Interviewer: Which surface of the target does this binder cover?

Designer: The target is a DUF6894 family protein from an unclassified Mesorhizobium, possibly just one domain of it. The binder, a 78-residue helical miniprotein, covers a patch where a helix meets strands and loops, with hydrophobic side chains in the middle and polar ones around the rim. Every structure and outcome here is computed, so read each effect on binding as a prediction.

Interviewer: The target sequence is: MPTYHFHVDNGTFVPDANGVELLDLAAAQVEAVRAAGKMINEAKQSFWNHQTPWIMHVTDGENRLLFSLQFGAKVPSGDALYIPRAEASSADQKESPAA

The starting binder is: SIEEVFERLLRALRAGDAEAAERYYREYEELKRRDPEAARRFERELRREHPMLYIILQMLSAGSSEDAVELASEYYRN

Predicted starting complex, target first:
């Protein structure tokens, strides 16, 4: 089984020297998401205080970068940002059944 | 045991006691040298079940004790 290395950068770069054997690239992507989810969950409220997003760089056994997974939270700090709403046009015709 | 030393290391990190953390990390490294296979199994399990603790351990091995203490106290307060 191929070996994949999951390096993490959260302001400090932490290499994964040993790696882990996984079936294929799809398995490596699943593992990256699983590990990131555990890290986010364990961070709880602290996750919202991070200034720098976390980046997970995944390499193969030849140190080739296969993909990067970036995760973090962003809190608006200036102008209010609103999600566009169609609610303001409810007087218009809006019944459009999807196919 | 390697698990017992790691638990003491983690408690020192949570308390912000960098001196104790460095002492327990040196003990951890000593045990790892004596039985590399046991350490590899422990670290594999640590990575799978507690990836943040694994990152903290890797910070210590790179000499980033202040970063390790800060992360541990932020994420594993007790």
């Amino acid at each position: 089984m191929p070996t994949y290395h999951f390096h993490v950068d959260n302001g400090t770069f932490v290499p994964d020297a040993n790696g882990v054997e996984l079936l294929d690239l799809a398995a490596a992507q699943v593992e990256a998401v699983r590990a990131a989810g555990k890290m986010i969950n364990e961070a709880k409220q602290s996750f919202w205080n991070h200034q720098t997003p976390w980046i997970m760089h995944v390499t193969d056994g030849e140190n080739r970068l296969l993909f990067s997974l970036q995760f973090g939270a962003k809190v608006p700090s200036g102008d209010a940002l609103y999600i566009p709403r169609a609610e303001a046009s409810s007087a218009d015709q809006k019944e459009s059944p999807a196919a | 045991s390697i698990e017992e030393v790691f638990e003491r290391l983690l408690r020192a990190l949570r308390a912000g006691d960098a001196e104790a953390a460095e002492r327990y990390y040196r003990e951890y490294e000593e045990l790892k040298r004596r039985d590399p296979e046991a350490a590899r199994r422990f670290e594999r399990e640590l990575r799978r079940e507690h990836p943040m603790l694994y990152i903290i351990l890797q910070m210590l091995s790179a000499g980033s004790s202040e970063d390790a203490v800060e992360l541990a106290s932020e994420y594993y307060r007790n």

What does H50G+E74Y do to it?

Designer: It is computed to be strongly unfavorable. Binder H50 originally grazes target E42, and binder E74 makes a backbone hydrogen bond with target S46. The variant has no reliable placement, so neither replacement can be singled out. The start remains the working design.

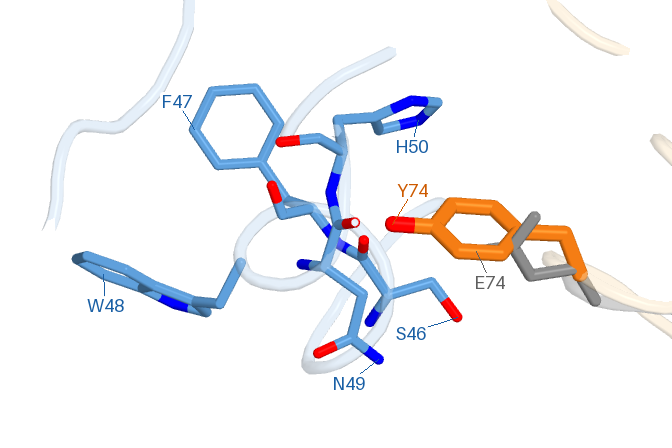
E74Y overlaid on the earlier pose near target S46, N49 and H50, with the old side chain gray, the new one orange and target residues blue. In every panel, a dashed line is a polar contact in that particular model; the text counts only contacts that most of the models share.

Interviewer: And Y54V+L71V?

Designer: That design is predicted to bind more weakly. Binder Y54 brushes target D16 and binder L71 rests against target W54, but with two valines the docking becomes uncertain. Valine is shorter and less suited to helices, which may matter at either site.

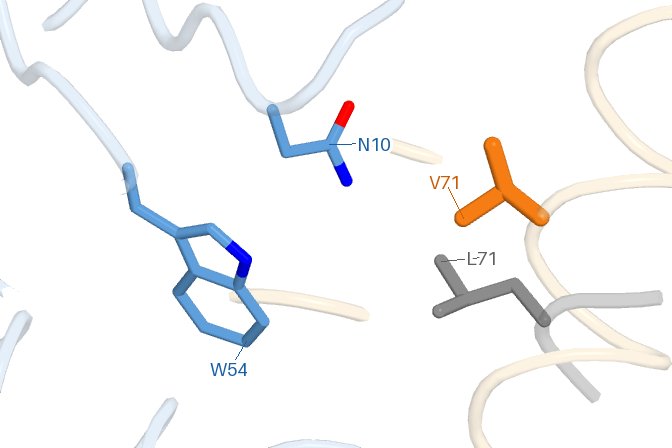
L71V beside target N10 and W54.

Interviewer: How does P51G+Q58R fare?

Designer: It is far inferior by the score. Binder P51 sits against target A35, K38 and M39, and binder Q58 against target V14. No dependable pose remains afterward. Glycine removes the proline ring and might loosen helix 4, though arginine could also contribute.

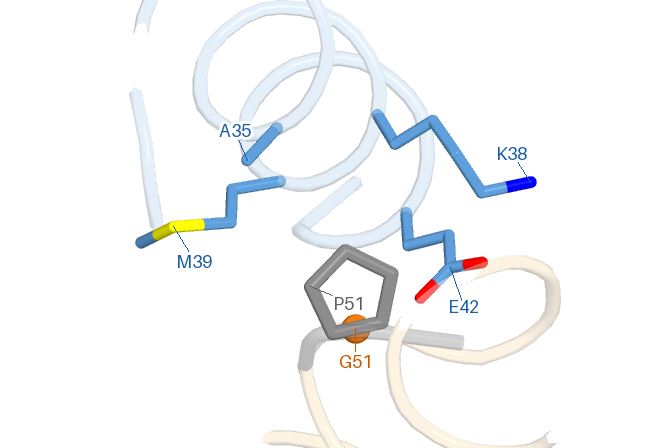
P51G with target A35, K38, M39 and E42.

Interviewer: What about M52L+I55W?

Designer: The pair is predicted to stabilize the complex and gives us a new working design. Binder L52 keeps methionine's contacts with target M39 and W54 and adds E42 and A43. Binder W55 keeps target V8, V14 and M39 while reaching N10 and W54. Fuller coverage of the hydrophobic center probably helps, but the credit cannot be divided.

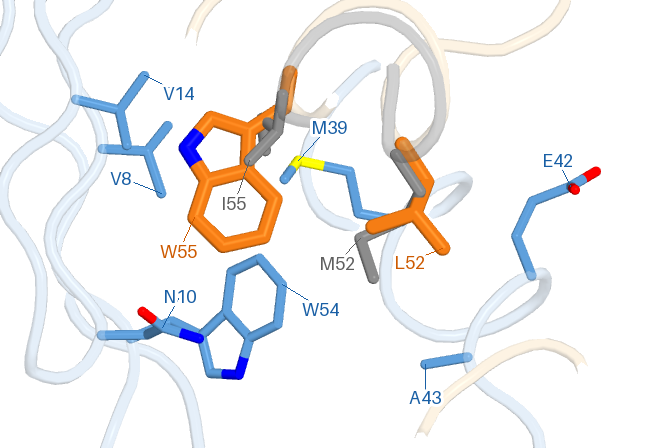
M52L and I55W among target V8, V14, M39, A43 and W54.

Interviewer: From there, what does E49W+L52I do?

Designer: It is predicted to bind much more weakly. Binder W49 lies against target K38, which glutamate only grazed, but I52 loses target W54. Binder Y75 also loses target H50, although other contacts form. Isoleucine branches nearer the backbone and may fit less well, or the tryptophan may disturb the rim.

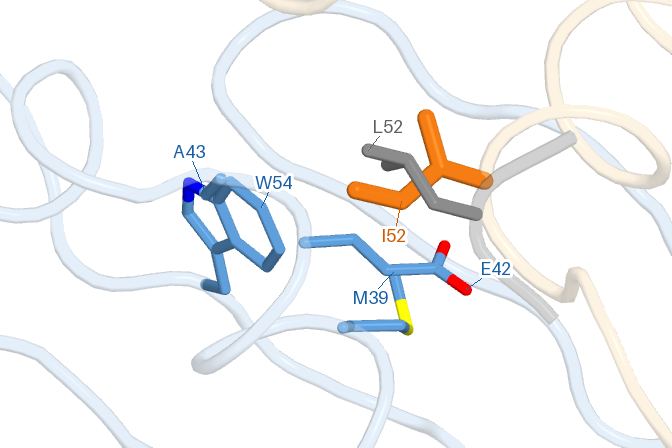
L52I with target M39, E42, A43 and W54.

Interviewer: And K32T+Y54A?

Designer: This is computed to be unfavorable. Binder position 32 has no lasting contact either way, while alanine gives up Y54's light touch on target D16 and N18. The tyrosine may matter more than it appears to, but these contacts explain little.

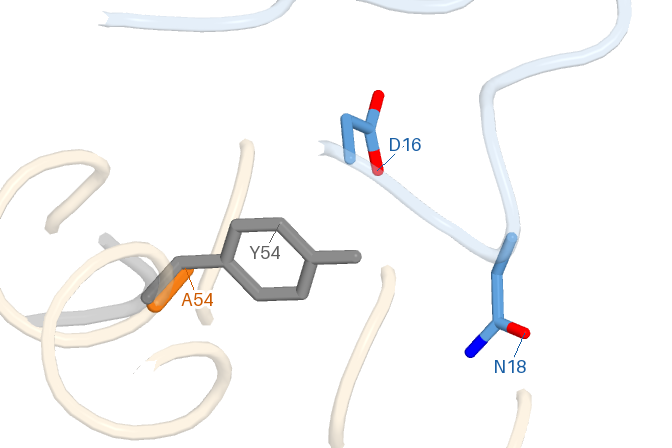
Y54A near target D16 and N18.

Interviewer: What happens with E49P+P51W?

Designer: It is predicted to destabilize the complex severely. Binder E49 and P51 both lie along the target helix near K38, and the variant finds no convincing position. A new proline could distort binder helix 3, and tryptophan may be too bulky for P51's place.

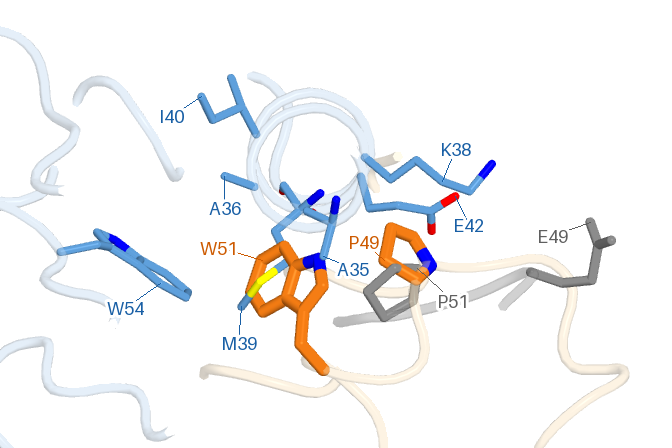
E49P and P51W overlaid on the earlier pose near target A35, K38 and M39.

Interviewer: How about E29L+W55L?

Designer: It is predicted to bind more tightly, and both replacements carry forward. Binder L55 retains target V8, V14 and W54 while giving up N10 and M39. Binder Q58 gains a hydrogen bond to target D16, and binder D67 meets target T12. The smaller leucine may let its neighbors settle, although L29, with no steady target contact, could act through the fold.

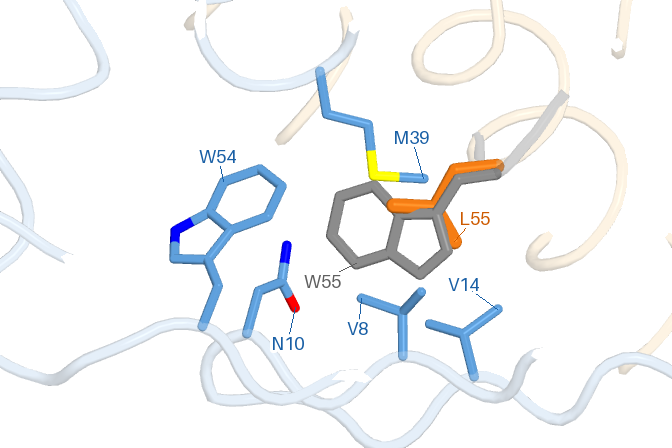
W55L among target V8, N10, V14, M39 and W54.

Interviewer: What comes of P51L+Y76M?

Designer: The result is far inferior by the score. Binder P51 is seated on target K38, M39 and E42, whereas leucine only skims target F6, V8, A35 and M56. Binder position 76 loses its faint contact with target E42. The binder shifts, and its L52 leaves target E42 and A43, suggesting that proline helps set the alignment.

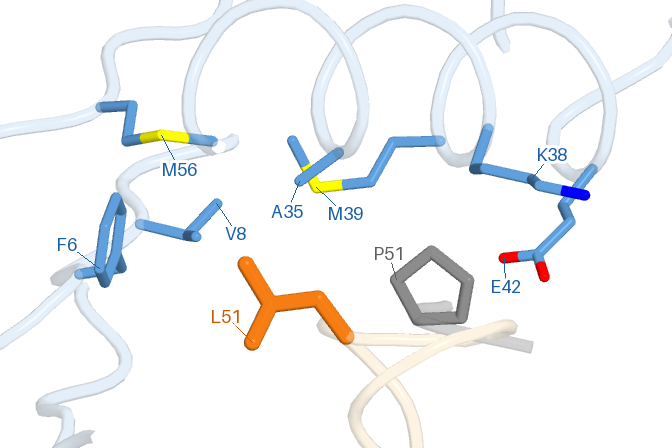
P51L with target F6, V8, A35, K38, M39 and E42.

Interviewer: And Y54E+Q58D?

Designer: That pair is computed to be highly unfavorable. Binder Y54 lies near target D16, and binder Q58 hydrogen bonds to it. The variant cannot be placed with confidence, plausibly because two new negative charges face that aspartate.

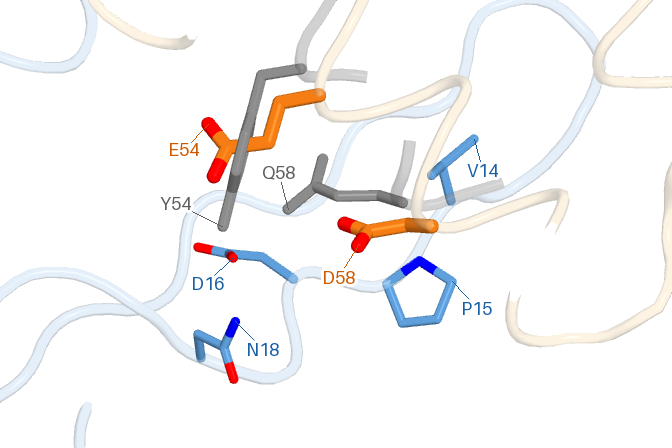
Y54E and Q58D overlaid on the earlier pose near target V14, D16 and N18.

Interviewer: What does M59F+E74D bring?

Designer: It is predicted to bind far more weakly. Binder F59 keeps target V14 and adds P15, but D74 loses the hydrogen bonds E74 makes with target S46 and H50. Binder R47 also switches its salt bridge from target D16 to E31. The lost bonds may outweigh the added packing.

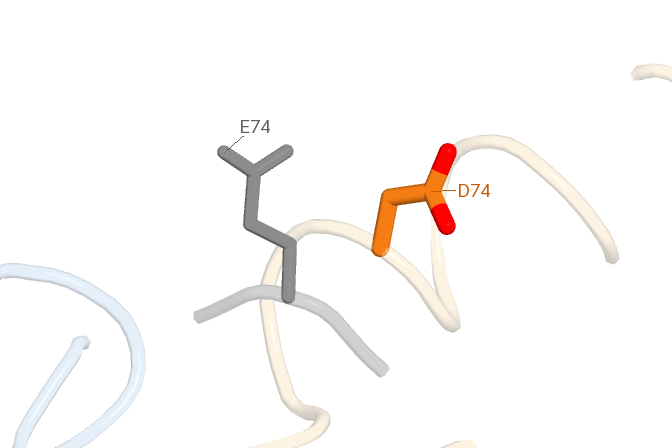
E74D with the old binder overlaid on the new pose and no target residue near enough to draw.

Interviewer: And R47K+L52N?

Designer: These are predicted to destabilize the complex greatly. In the working design, R47 forms a salt bridge with target D16, and L52 nestles against target E42, A43 and W54. The variant has no trustworthy pose. Burying polar asparagine is a likely cost, though lysine may share the blame.

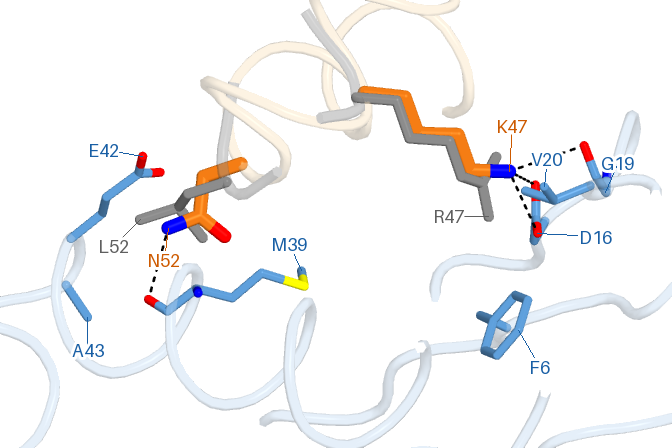
R47K and L52N with target D16, V20, M39, E42 and A43.

Interviewer: How does E3R+S64Q do?

Designer: It is superior by the score and becomes the working design. Binder S64 has no steady partner, but the longer glutamine hydrogen bonds to the backbone of target F13. Binder R47 also trades target D16 for E31. The new loop bond is a plausible cause, though R3, which makes no lasting contact, could help indirectly.

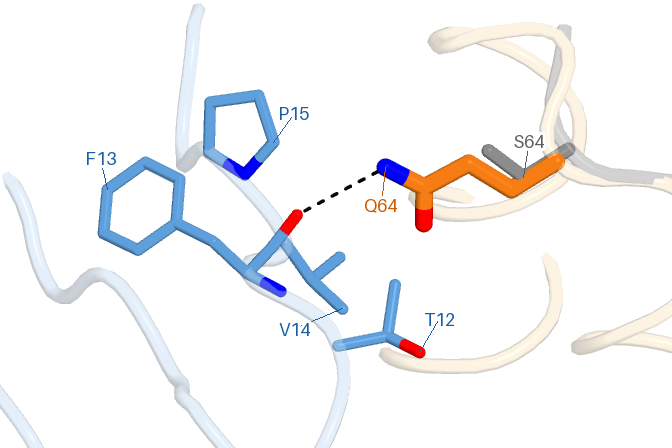
S64Q beside target T12, F13, V14 and P15.

Interviewer: What about Y54H+Q58R?

Designer: It is computed to be very unfavorable. Binder Y54 skirts target D16 and N18, and binder Q58 bonds to that D16. With the replacements, the docking is unresolved. Arginine might seem a natural partner for aspartate, so size and geometry may count for more than charge, or losing tyrosine may be the cost.

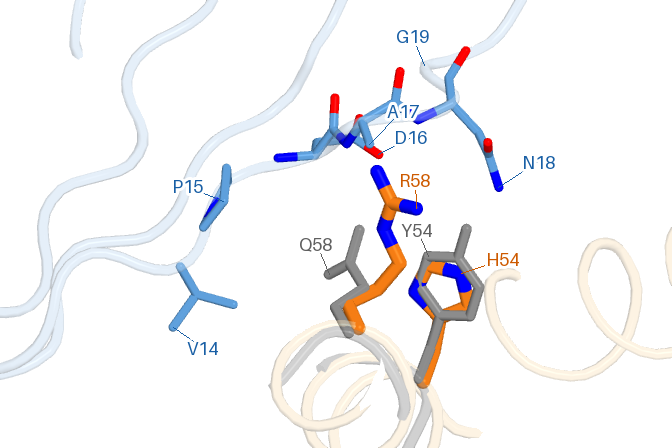
Y54H and Q58R overlaid on the earlier pose near target V14, D16 and N18.

Interviewer: And D67Q+L71Q?

Designer: It is about level by the score, so the working design stays. Binder Q67 still touches target T12 but lacks aspartate's hydrogen bond. Binder Q71 exchanges packing against target W54 for a hydrogen bond to N10, and binder L52 and L55 lose that tryptophan too. The new bond may offset the losses.

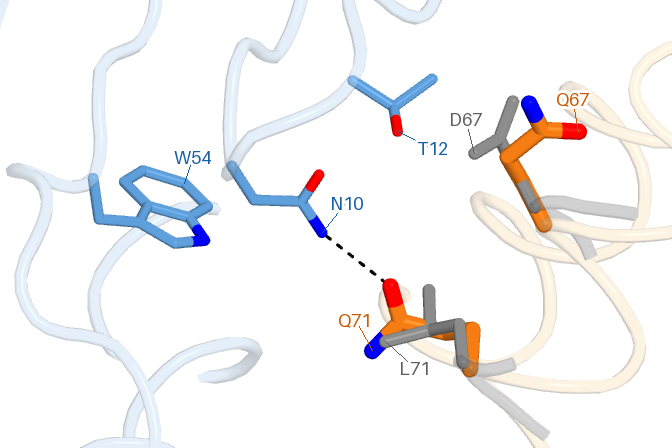
D67Q and L71Q with target N10, T12 and W54.

Interviewer: What is the effect of R47L+E49Q?

Designer: The design is predicted to bind more weakly. Binder L47 keeps target V20 and E31 and adds F6, but cannot form arginine's salt bridge. Position 49 grazes target K38 as before. Binder Y54 takes over from Q58 in bonding to target D16. The extra packing perhaps fails to repay the lost charge pair.

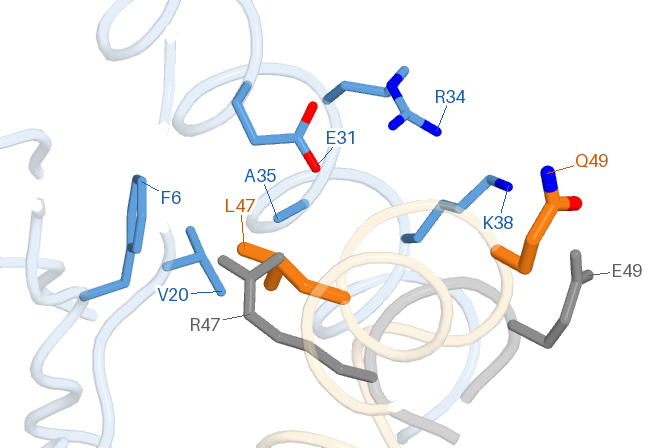
R47L and E49Q with target F6, V20, E31 and K38.

Interviewer: How about E43G+L71Y?

Designer: It is computed to be roughly neutral and is not kept. Glycine drops binder E43's slight contact with target N18. Binder Y71 leaves target W54, hydrogen bonds to target N10 and lies against A43, S46 and H50. Binder L52 and L55 again lose target W54, so gains and losses seem to cancel.

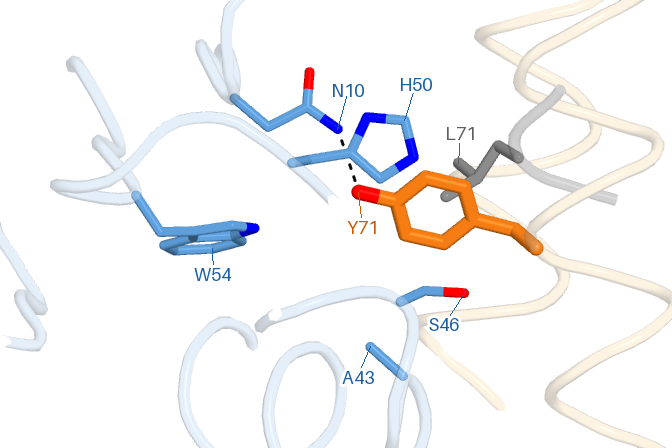
L71Y among target N10, A43, S46, H50 and W54.

Interviewer: And P51R+Q64S?

Designer: The pair is predicted to destabilize the complex sharply. It removes the proline resting on target K38 and M39 and the glutamine bonded to target F13, leaving no credible pose. Earlier designs dock with S64, so suspicion falls on the long, positive arginine beside target K38.

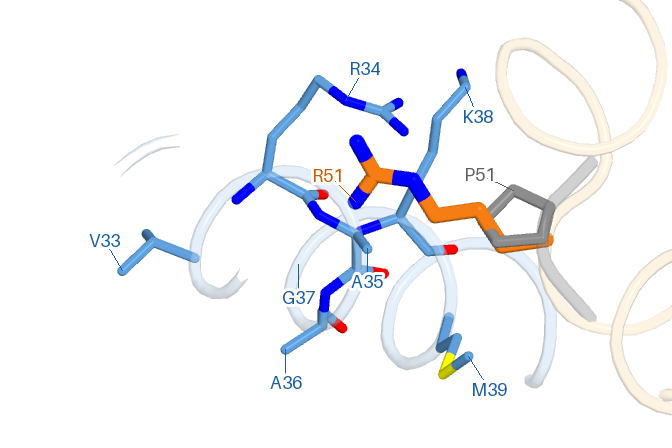
P51R overlaid on the earlier pose near target R34, A35, K38 and M39.

Interviewer: What does R47K+E74I do?

Designer: It is greatly inferior by the score. Binder R47 pairs with target E31, and binder E74 has its backbone hydrogen bond with target S46. The variant's placement is unreliable. Disturbing both rim contacts may be too much, but their effects cannot be separated.

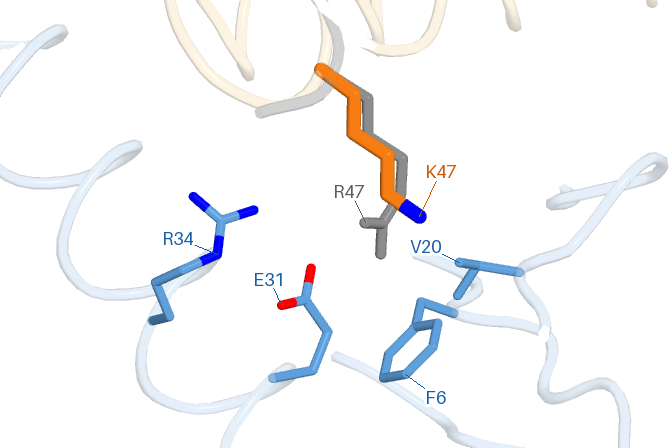
R47K overlaid on the earlier pose near target F6, V20, E31 and R34.

Interviewer: Which design is best overall?

Designer: The one carrying E3R+E29L+M52L+I55L+S64Q relative to the start. It is predicted to bind much more tightly than the starting binder, with a confidently modeled interface.

Its sequence is: SIREVFERLLRALRAGDAEAAERYYREYLELKRRDPEAARRFERELRREHPLLYLILQMLSAGQSEDAVELASEYYRN

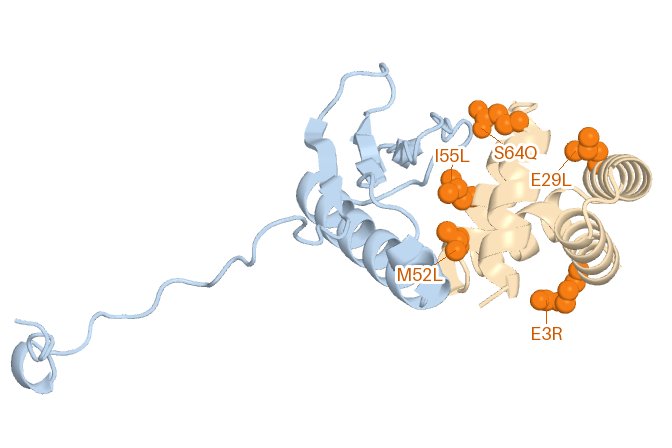
The whole final complex, with the target pale blue, the binder pale orange and side chains that differ from the start as orange spheres.

Interviewer: So what does this target want from a binder?

Designer: The predictions favor a hydrophobic face on binder helix 4: P51 against target K38 and M39, L52 against target M39, A43 and W54, L55 against target V8, V14 and W54, and M59 against target V14. Tryptophan is also accommodated at binder position 55.

Around that center, they favor polar partners: binder R47 for target E31, Q58 for target D16 and Q64 for the backbone of target F13, with binder R48 and E74 making backbone hydrogen bonds to target R34 and S46. Binder position 71 appears more tolerant, since designs with glutamine or tyrosine there come out about even.

Replacements come in pairs, so the lessons for single positions are inferences. Still, every design that replaces binder R47, P51, Y54, Q58 or E74 is computed to be unfavorable, as is every one that replaces E49, even though Y54 and E49 hardly reach the target. The predictions also argue against isoleucine or asparagine at binder position 52, and against acidic side chains facing target D16.